# Mutating a minibinder against a DUF3168 protein

The target is a DUF3168 domain-containing protein from Hyphomicrobiales, or possibly one domain of it.

Target sequence: MGRAVIDPSLALQTALRAHLIADPAVTPLVDPASIRDGAMRPDELPAILFGAGSIMMHGRASGGQFVATVFLDLHVWAIEDGLDRAKHIGAAVARRLMDWPTGDGFALDDFKHSRTVWPRDPDPKFGHGVLSIEAVVRWSI

Starting binder sequence: SREEEKQEIVFALHDAKVQIESIFFYLIAKAKKLDKELAEELQSALSKIQDFFNKKMIRVRMLH

Computed backbone of the complex, before any changes:
Amino acid sequence: MGRAVIDPSLALQTALRAHLIADPAVTPLVDPASIRDGAMRPDELPAILFGAGSIMMHGRASGGQFVATVFLDLHVWAIEDGLDRAKHIGAAVARRLMDWPTGDGFALDDFKHSRTVWPRDPDPKFGHGVLSIEAVVRWSI
Amino acid sequence: SREEEKQEIVFALHDAKVQIESIFFYLIAKAKKLDKELAEELQSALSKIQDFFNKKMIRVRMLH
């Protein structure tokens, strides 16, 4: 029997998407279909987009496990009075991130929303926020 | 402290990445209306820039 291969960044993102979709404070603000990965300004707004993420490997833990820190940016996008709307969505997301996501095949040793920035879009109709997440992810080989 | 200095550098790198991303997202949106190949080239360049910043932030975090 082969063992399942875990990518800790994908595992965290999958759990985070489910975590946000499960929150009745988030889903009235952003359609679950618009909570997804994406690298660009979305065509369908408002949206929460997961960046690609990056991984800092810490090596092996006892019991045949790997440990890594995953860094992941969530992009909040809104249009119309976009900055105000984006900040409203961002507040709901930040509140939800005070609770840790869960998922199959991994455990979190640490999880935090470490930073928020509001980059100015050259087109003033758009509101854009970036919420940075850091998590220590542990999983079996 | 040294850890505070490292955090300041990481945040400055992240600020730079986010500012460049915002400009590129705008440029790519405009380019898609003019020339699809230009838009794809800009997307590829942005991906490399994002990778650069992500790697440098990790490098700073890992400094002694």
């Amino acid at each position: 029997m082969g063992r399942a291969v875990i990518d800790p960044s994908l595992a965290l993102q999958t759990a985070l998407r489910a975590h946000l979709i499960a929150d009745p404070a988030v889903t009235p603000l952003v359609d679950p279909a618009s909570i997804r990965d994406g690298a660009m300004r979305p065509d369908e707004l408002p949206a929460i987009l997961f960046g690609a993420g990056s991984i800092m490997m810490h090596g092996r833990a006892s019991g045949g496990q790997f440990v890594a820190t995953v860094f992941l940016d969530l992009h909040v996008w809104a249009i119309e009075d976009g900055l105000d709307r984006a900040k409203h969505i961002g507040a709901a997301v930040a509140r939800r991130l005070m609770d840790w996501p869960t998922g199959d095949g991994f455990a979190l040793d640490d999880f935090k929303h470490s930073r928020t920035v509001w980059p100015r879009d050259p087109d003033p109709k758009f509101g854009h926020g970036v919420l940075s997440i850091e998590a220590v992810v542990r999983w079996s080989i | 402290s040294r850890e505070e200095e490292k955090q300041e550098i990481v945040f400055a790198l992240h600020d730079a990445k986010v500012q460049i991303e915002s400009i590129f997202f705008y440029l790519i949106a405009k380019a898609k209306k003019l020339d699809k190949e230009l838009a794809e080239e800009l997307q590829s360049a942005l991906s490399k820039i994002q990778d650069f910043f992500n790697k440098k932030m990790i490098r700073v975090r890992m400094l002694h």

All structures and mutation effects described here are computed predictions, not measurements.

1. For the binder carrying Ser22Phe and Tyr26His, predicted association is strongly disfavored relative to the starting design. In the binder's first helix, Ser22 grazes the target's Pro119, Arg120, Pro122 and His128, while Tyr26 rests on Pro122. The variant cannot be placed reliably, so crowding by phenylalanine and weaker packing by histidine are only possible explanations.

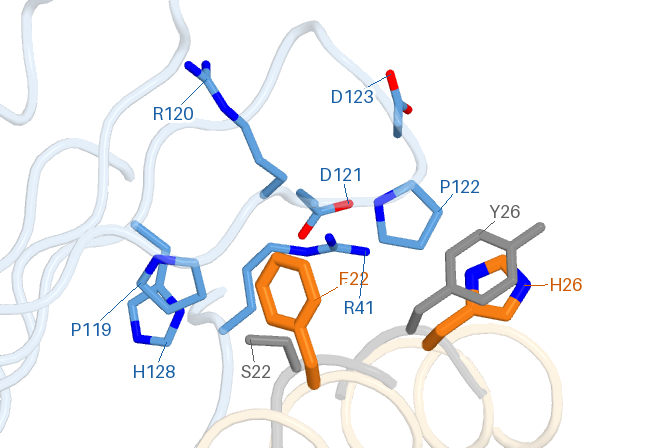
Ser22Phe and Tyr26His near target Pro119, Arg120, Pro122 and His128, with old side chains gray, new ones orange and target residues blue. Only one of the repeated predictions is pictured each time, with dashes for its possible hydrogen bonds; some don't hold up in repeat predictions, and the text doesn't count them.

2. According to the prediction, the Glu21Met/Phe25Trp variant binds worse than the best design so far. Methionine, like glutamate, only brushes target His75. Tryptophan keeps the phenylalanine's contacts with target Ala39, Met40, Trp77 and His128 and hydrogen-bonds to the Ala39 backbone. However, binder Val18 leaves target Val117 and binder Gln43 leaves Met40, suggesting that the larger ring may disturb packing elsewhere.

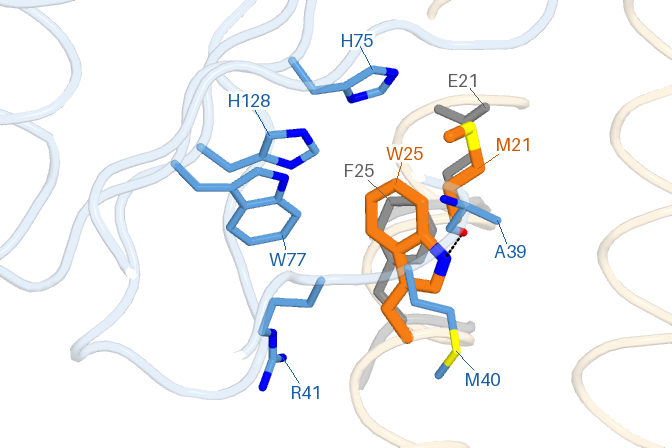
Phe25Trp and Glu21Met beside target Ala39, Met40, His75, Trp77 and His128.

3. For Glu21Asp with Ile58Glu, binding is expected to fall. The shorter Asp21 makes no lasting contact. In the binder's second helix, Ile58 lies against target Met56 and Phe71, whereas glutamate merely grazes target Ile55, plausibly because a charge suits this nonpolar patch poorly. Binder Lys17 also loses its salt bridge to target Asp73.

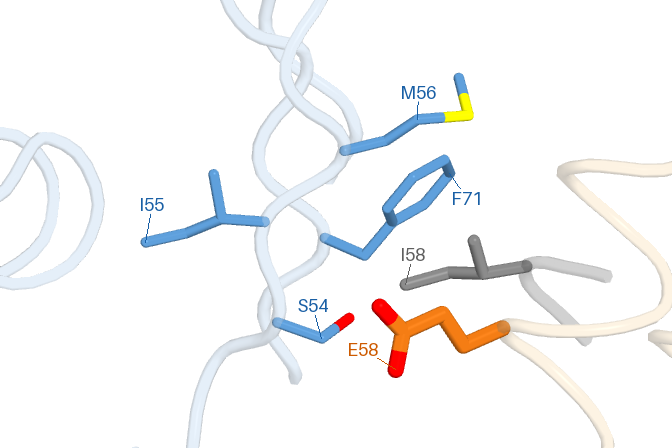
Ile58Glu near target Ile55, Met56 and Phe71.

4. The Phe25Val/Arg61Met variant shows a loss in predicted affinity. Valine touches target Met40, Arg41 and Trp77 but misses Ala39 and His128. Methionine preserves the arginine's packing on target Phe71 but cannot form its salt bridge with Glu134. Either loss could matter.

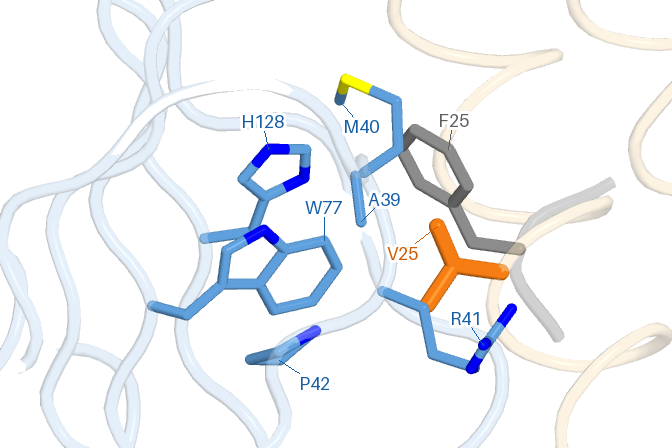
Phe25Val among target Ala39, Met40, Arg41, Trp77 and His128.

5. With Glu21Leu and Ser22Tyr, modelled association is much less favorable than for the best design so far. The original residues touch the target only lightly, at His75 and around Pro119, and the variant has no dependable bound structure. As in step 1, an aromatic ring at binder position 22 may lack room.

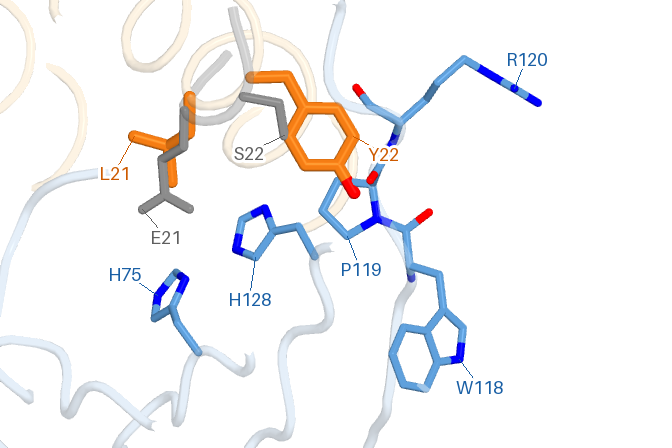
Ser22Tyr and Glu21Leu, laid onto the earlier design's pose, near target His75, Pro119, Arg120 and His128.

6. The Ser22Asp/Phe25Met variant is predicted to bind far worse. Its placement is too uncertain to assign contacts. Aspartate brings a charge to the serine's site beside target Pro119, and flexible methionine replaces a flat ring that lay against target Trp77 and His128.

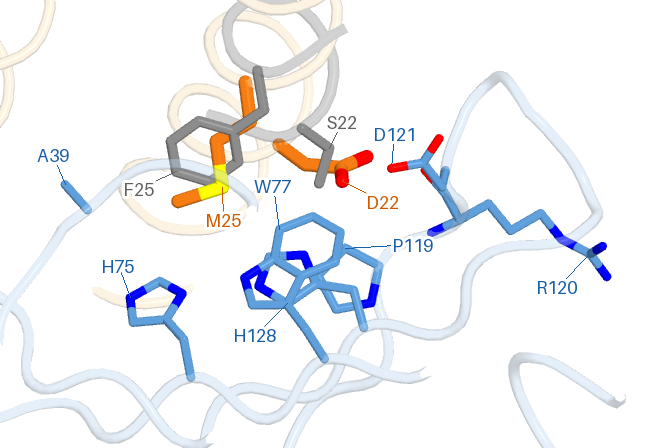
Phe25Met and Ser22Asp near target Trp77, Pro119, Arg120 and His128.

7. For Ser22Asn with Phe25Val, expected binding drops sharply. Asparagine packs against target Pro119 and hydrogen-bonds to His128 and the Arg120 backbone, while valine repeats its contacts from step 4. The new bonds do not rescue the variant, and the contacts leave the size of the drop unexplained.

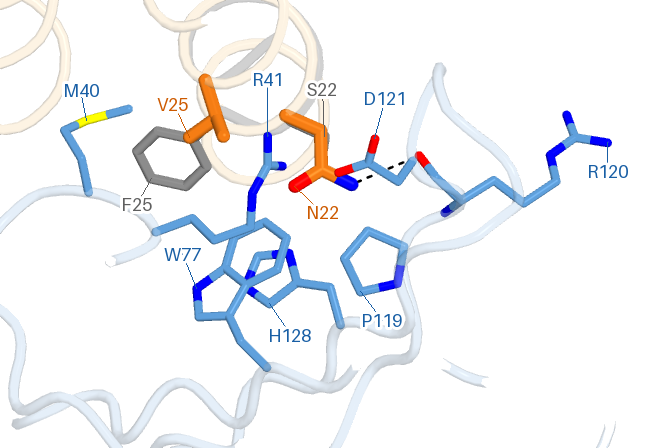
Phe25Val and Ser22Asn with target Met40, Trp77, Pro119, Arg120 and His128.

8. Phe25Val with Ile58Tyr gives a large loss in predicted affinity. Valine again misses target Ala39 and His128, and tyrosine keeps target Met56 but loses Phe71. Binder Arg61 also parts from target Glu134, and binder His14 from target Ser132. The fit of both helices appears to suffer.

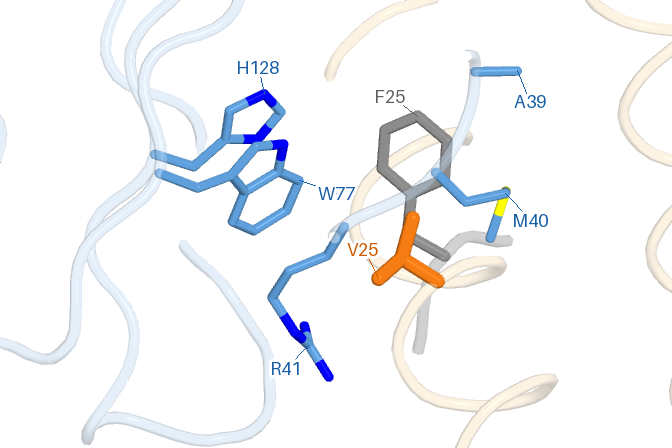
Phe25Val beside target Ala39, Met40, Arg41, Trp77 and His128.

9. For the binder carrying Tyr26Phe and Ile58Arg, predicted association is disfavored. Phenylalanine still rests on target Pro122. Arginine reaches target Met56 but not Phe71, and binder Arg61 again loses target Glu134. Glutamate, tyrosine and arginine at binder position 58 all give up Phe71, suggesting that isoleucine's compact, nonpolar shape fits best, although none is tested alone.

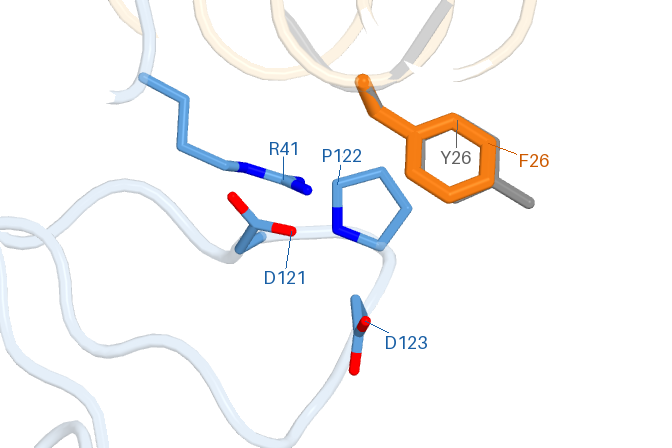
Tyr26Phe near target Arg41, Pro122 and Asp123.

10. According to the prediction, the Glu21Trp/Asn54Gln variant binds much worse than the best design so far. Binder Glu21 only skims target His75, and binder Asn54 skims target Ser54. No reliable complex emerges, so a clash from the bulky tryptophan remains conjecture.

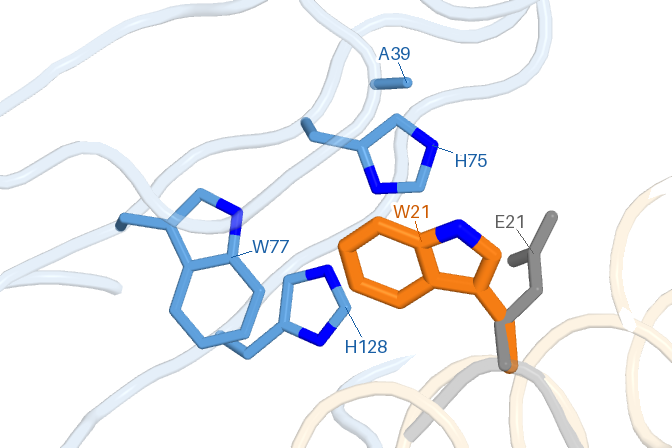
Glu21Trp near target Ala39, His75, Trp77 and His128.

11. For Gln19Glu with Ser22Ala, binding is expected to hold about level, and neither mutation is kept. Glutamate packs on target Pro119, where glutamine had no lasting contact. Alanine retains the serine's light contacts. Every larger residue tried at binder position 22 accompanies a steep decline, so small size seems more important there than the hydroxyl group.

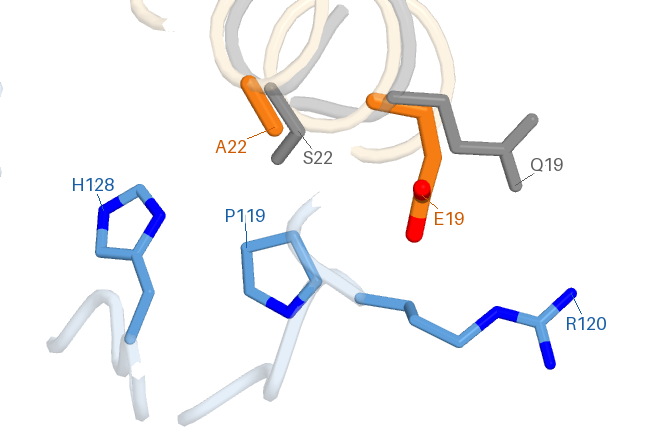
Ser22Ala and Gln19Glu beside target Pro119, Arg120 and His128.

12. The Gln19Glu/Met62Gln variant shows a gain in predicted affinity and becomes the best design so far. This time Glu19 makes no persistent contact. In the second helix, Gln62 packs on target Met56 as methionine did, and binder Asn54 settles against target Ser54. Glutamine may suit this site by offering a similar length with a polar tip, but the contacts do not clearly explain the gain or separate the mutations. Both are carried forward.

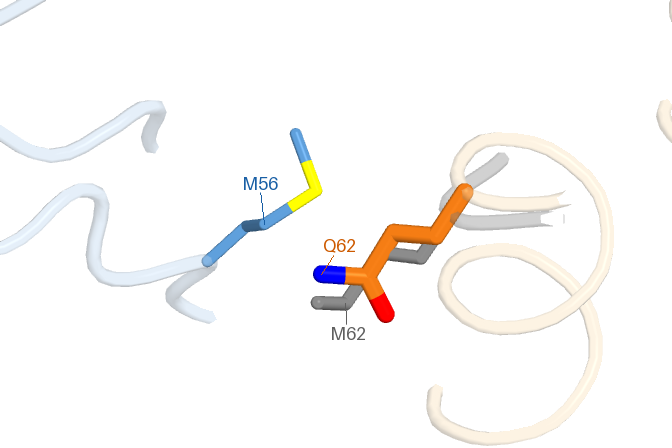
Met62Gln against target Met56.

13. With Asp15Ile and Phe25Tyr, modelled association is strongly disfavored relative to the best design so far. The variant has no trustworthy bound arrangement. Isoleucine cannot make the salt bridge from binder Asp15 to target Arg115. Tyrosine adds a hydroxyl to a ring already surrounded by target Ala39, Met40, His75, Trp77 and His128. Either change could be responsible.

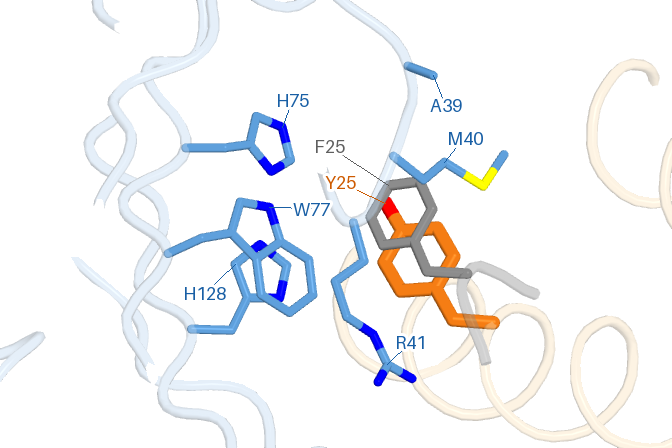
Phe25Tyr among target Ala39, Met40, His75, Trp77 and His128.

14. The Arg61Leu/Gln62Glu variant is predicted to bind far worse. Leucine lies against target Glu134 without pairing with its charge and loses Phe71. Glutamate leaves target Met56 to hydrogen-bond with target His58 and Thr69, and binder Glu21 comes close to the similarly charged target Asp73. New hydrogen bonds apparently fail to offset the lost packing and less favorable charges.

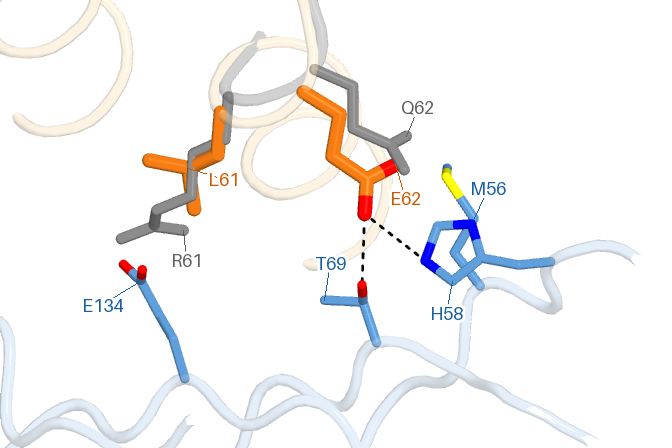
Gln62Glu and Arg61Leu, with the old binder laid onto the new pose, near target Met56, His58, Thr69 and Glu134.

15. For Glu21Lys with Ala29Leu, expected binding falls steeply. Binder Glu21 and Ala29 make only glancing contact with target His75 and Arg41, respectively. The variant cannot be positioned with confidence, leaving open whether charge reversal or added bulk is the cause.

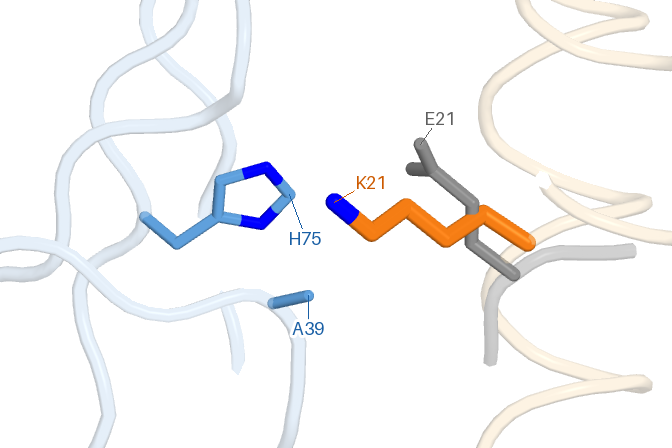
Glu21Lys near target Ala39 and His75.

16. Phe11Asp with Lys55Glu gives a gain in predicted affinity, and both mutations are kept. In the first helix, Asp11 preserves the phenylalanine's packing and backbone hydrogen bond with target Arg115 and adds a salt bridge to it. Binder position 55 has no lasting target contact before or after. The new charge pair is the likeliest explanation, although Lys55Glu could contribute through the binder's overall charge.

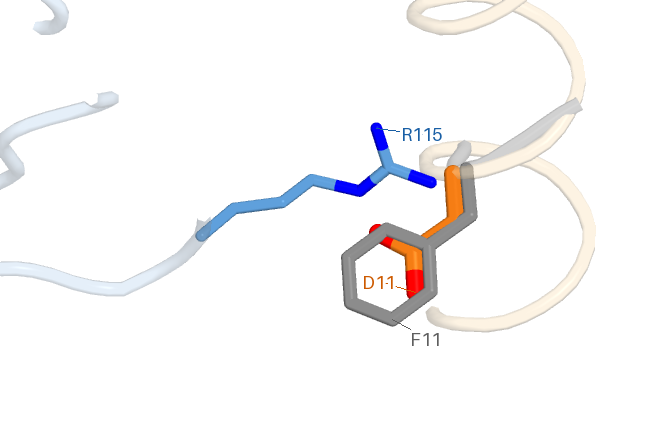
Phe11Asp beside target Arg115.

The best design overall carries Phe11Asp, Gln19Glu, Lys55Glu and Met62Gln. It is predicted to bind far better than the starting design, and its interface is modelled with confidence.

Final binder sequence: SREEEKQEIVDALHDAKVEIESIFFYLIAKAKKLDKELAEELQSALSKIQDFFNEKMIRVRQLH

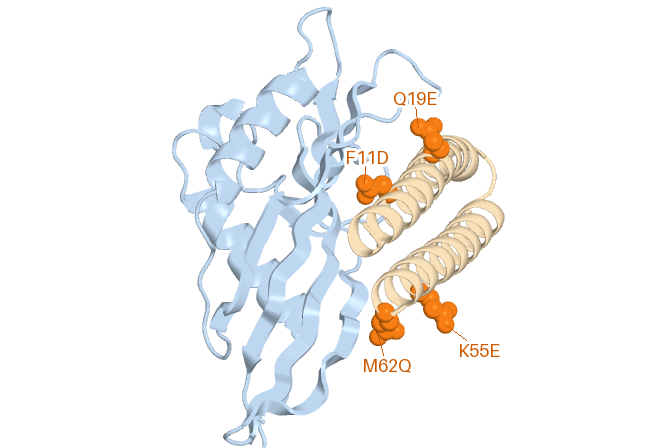
The final complex, with the target pale blue, the binder pale orange and side chains that differ from the start shown as orange spheres.

The predictions favor a binder that complements the charges on the target's strands. Acidic residues at binder positions 11 and 15 pair with target Arg115. Binder Lys17 pairs with target Asp73, binder Arg61 pairs with target Glu134, and binder His14 hydrogen-bonds to target Asp73, Arg115 and Ser132.

Around these, they favor closely fitted packing. Binder Val18 covers target Val117, Pro119 and Val130, and an aromatic ring at binder position 26 rests on target Pro122. Phenylalanine is preferred at binder position 25, between the target's Met40 loop and Trp77. On the second helix, Ile58 spans target Met56 and Phe71, and an uncharged Gln62 also meets Met56.

Since mutations come in pairs, the cautions are inferences. The predictions argue against anything larger than serine or alanine at binder position 22, charged or bulky residues at 58, and nonpolar replacements for Asp15 or Arg61. Every variant replacing Phe25 or even the lightly engaged Glu21 also fares worse, and added hydrogen bonds do not appear to compensate for disturbed packing.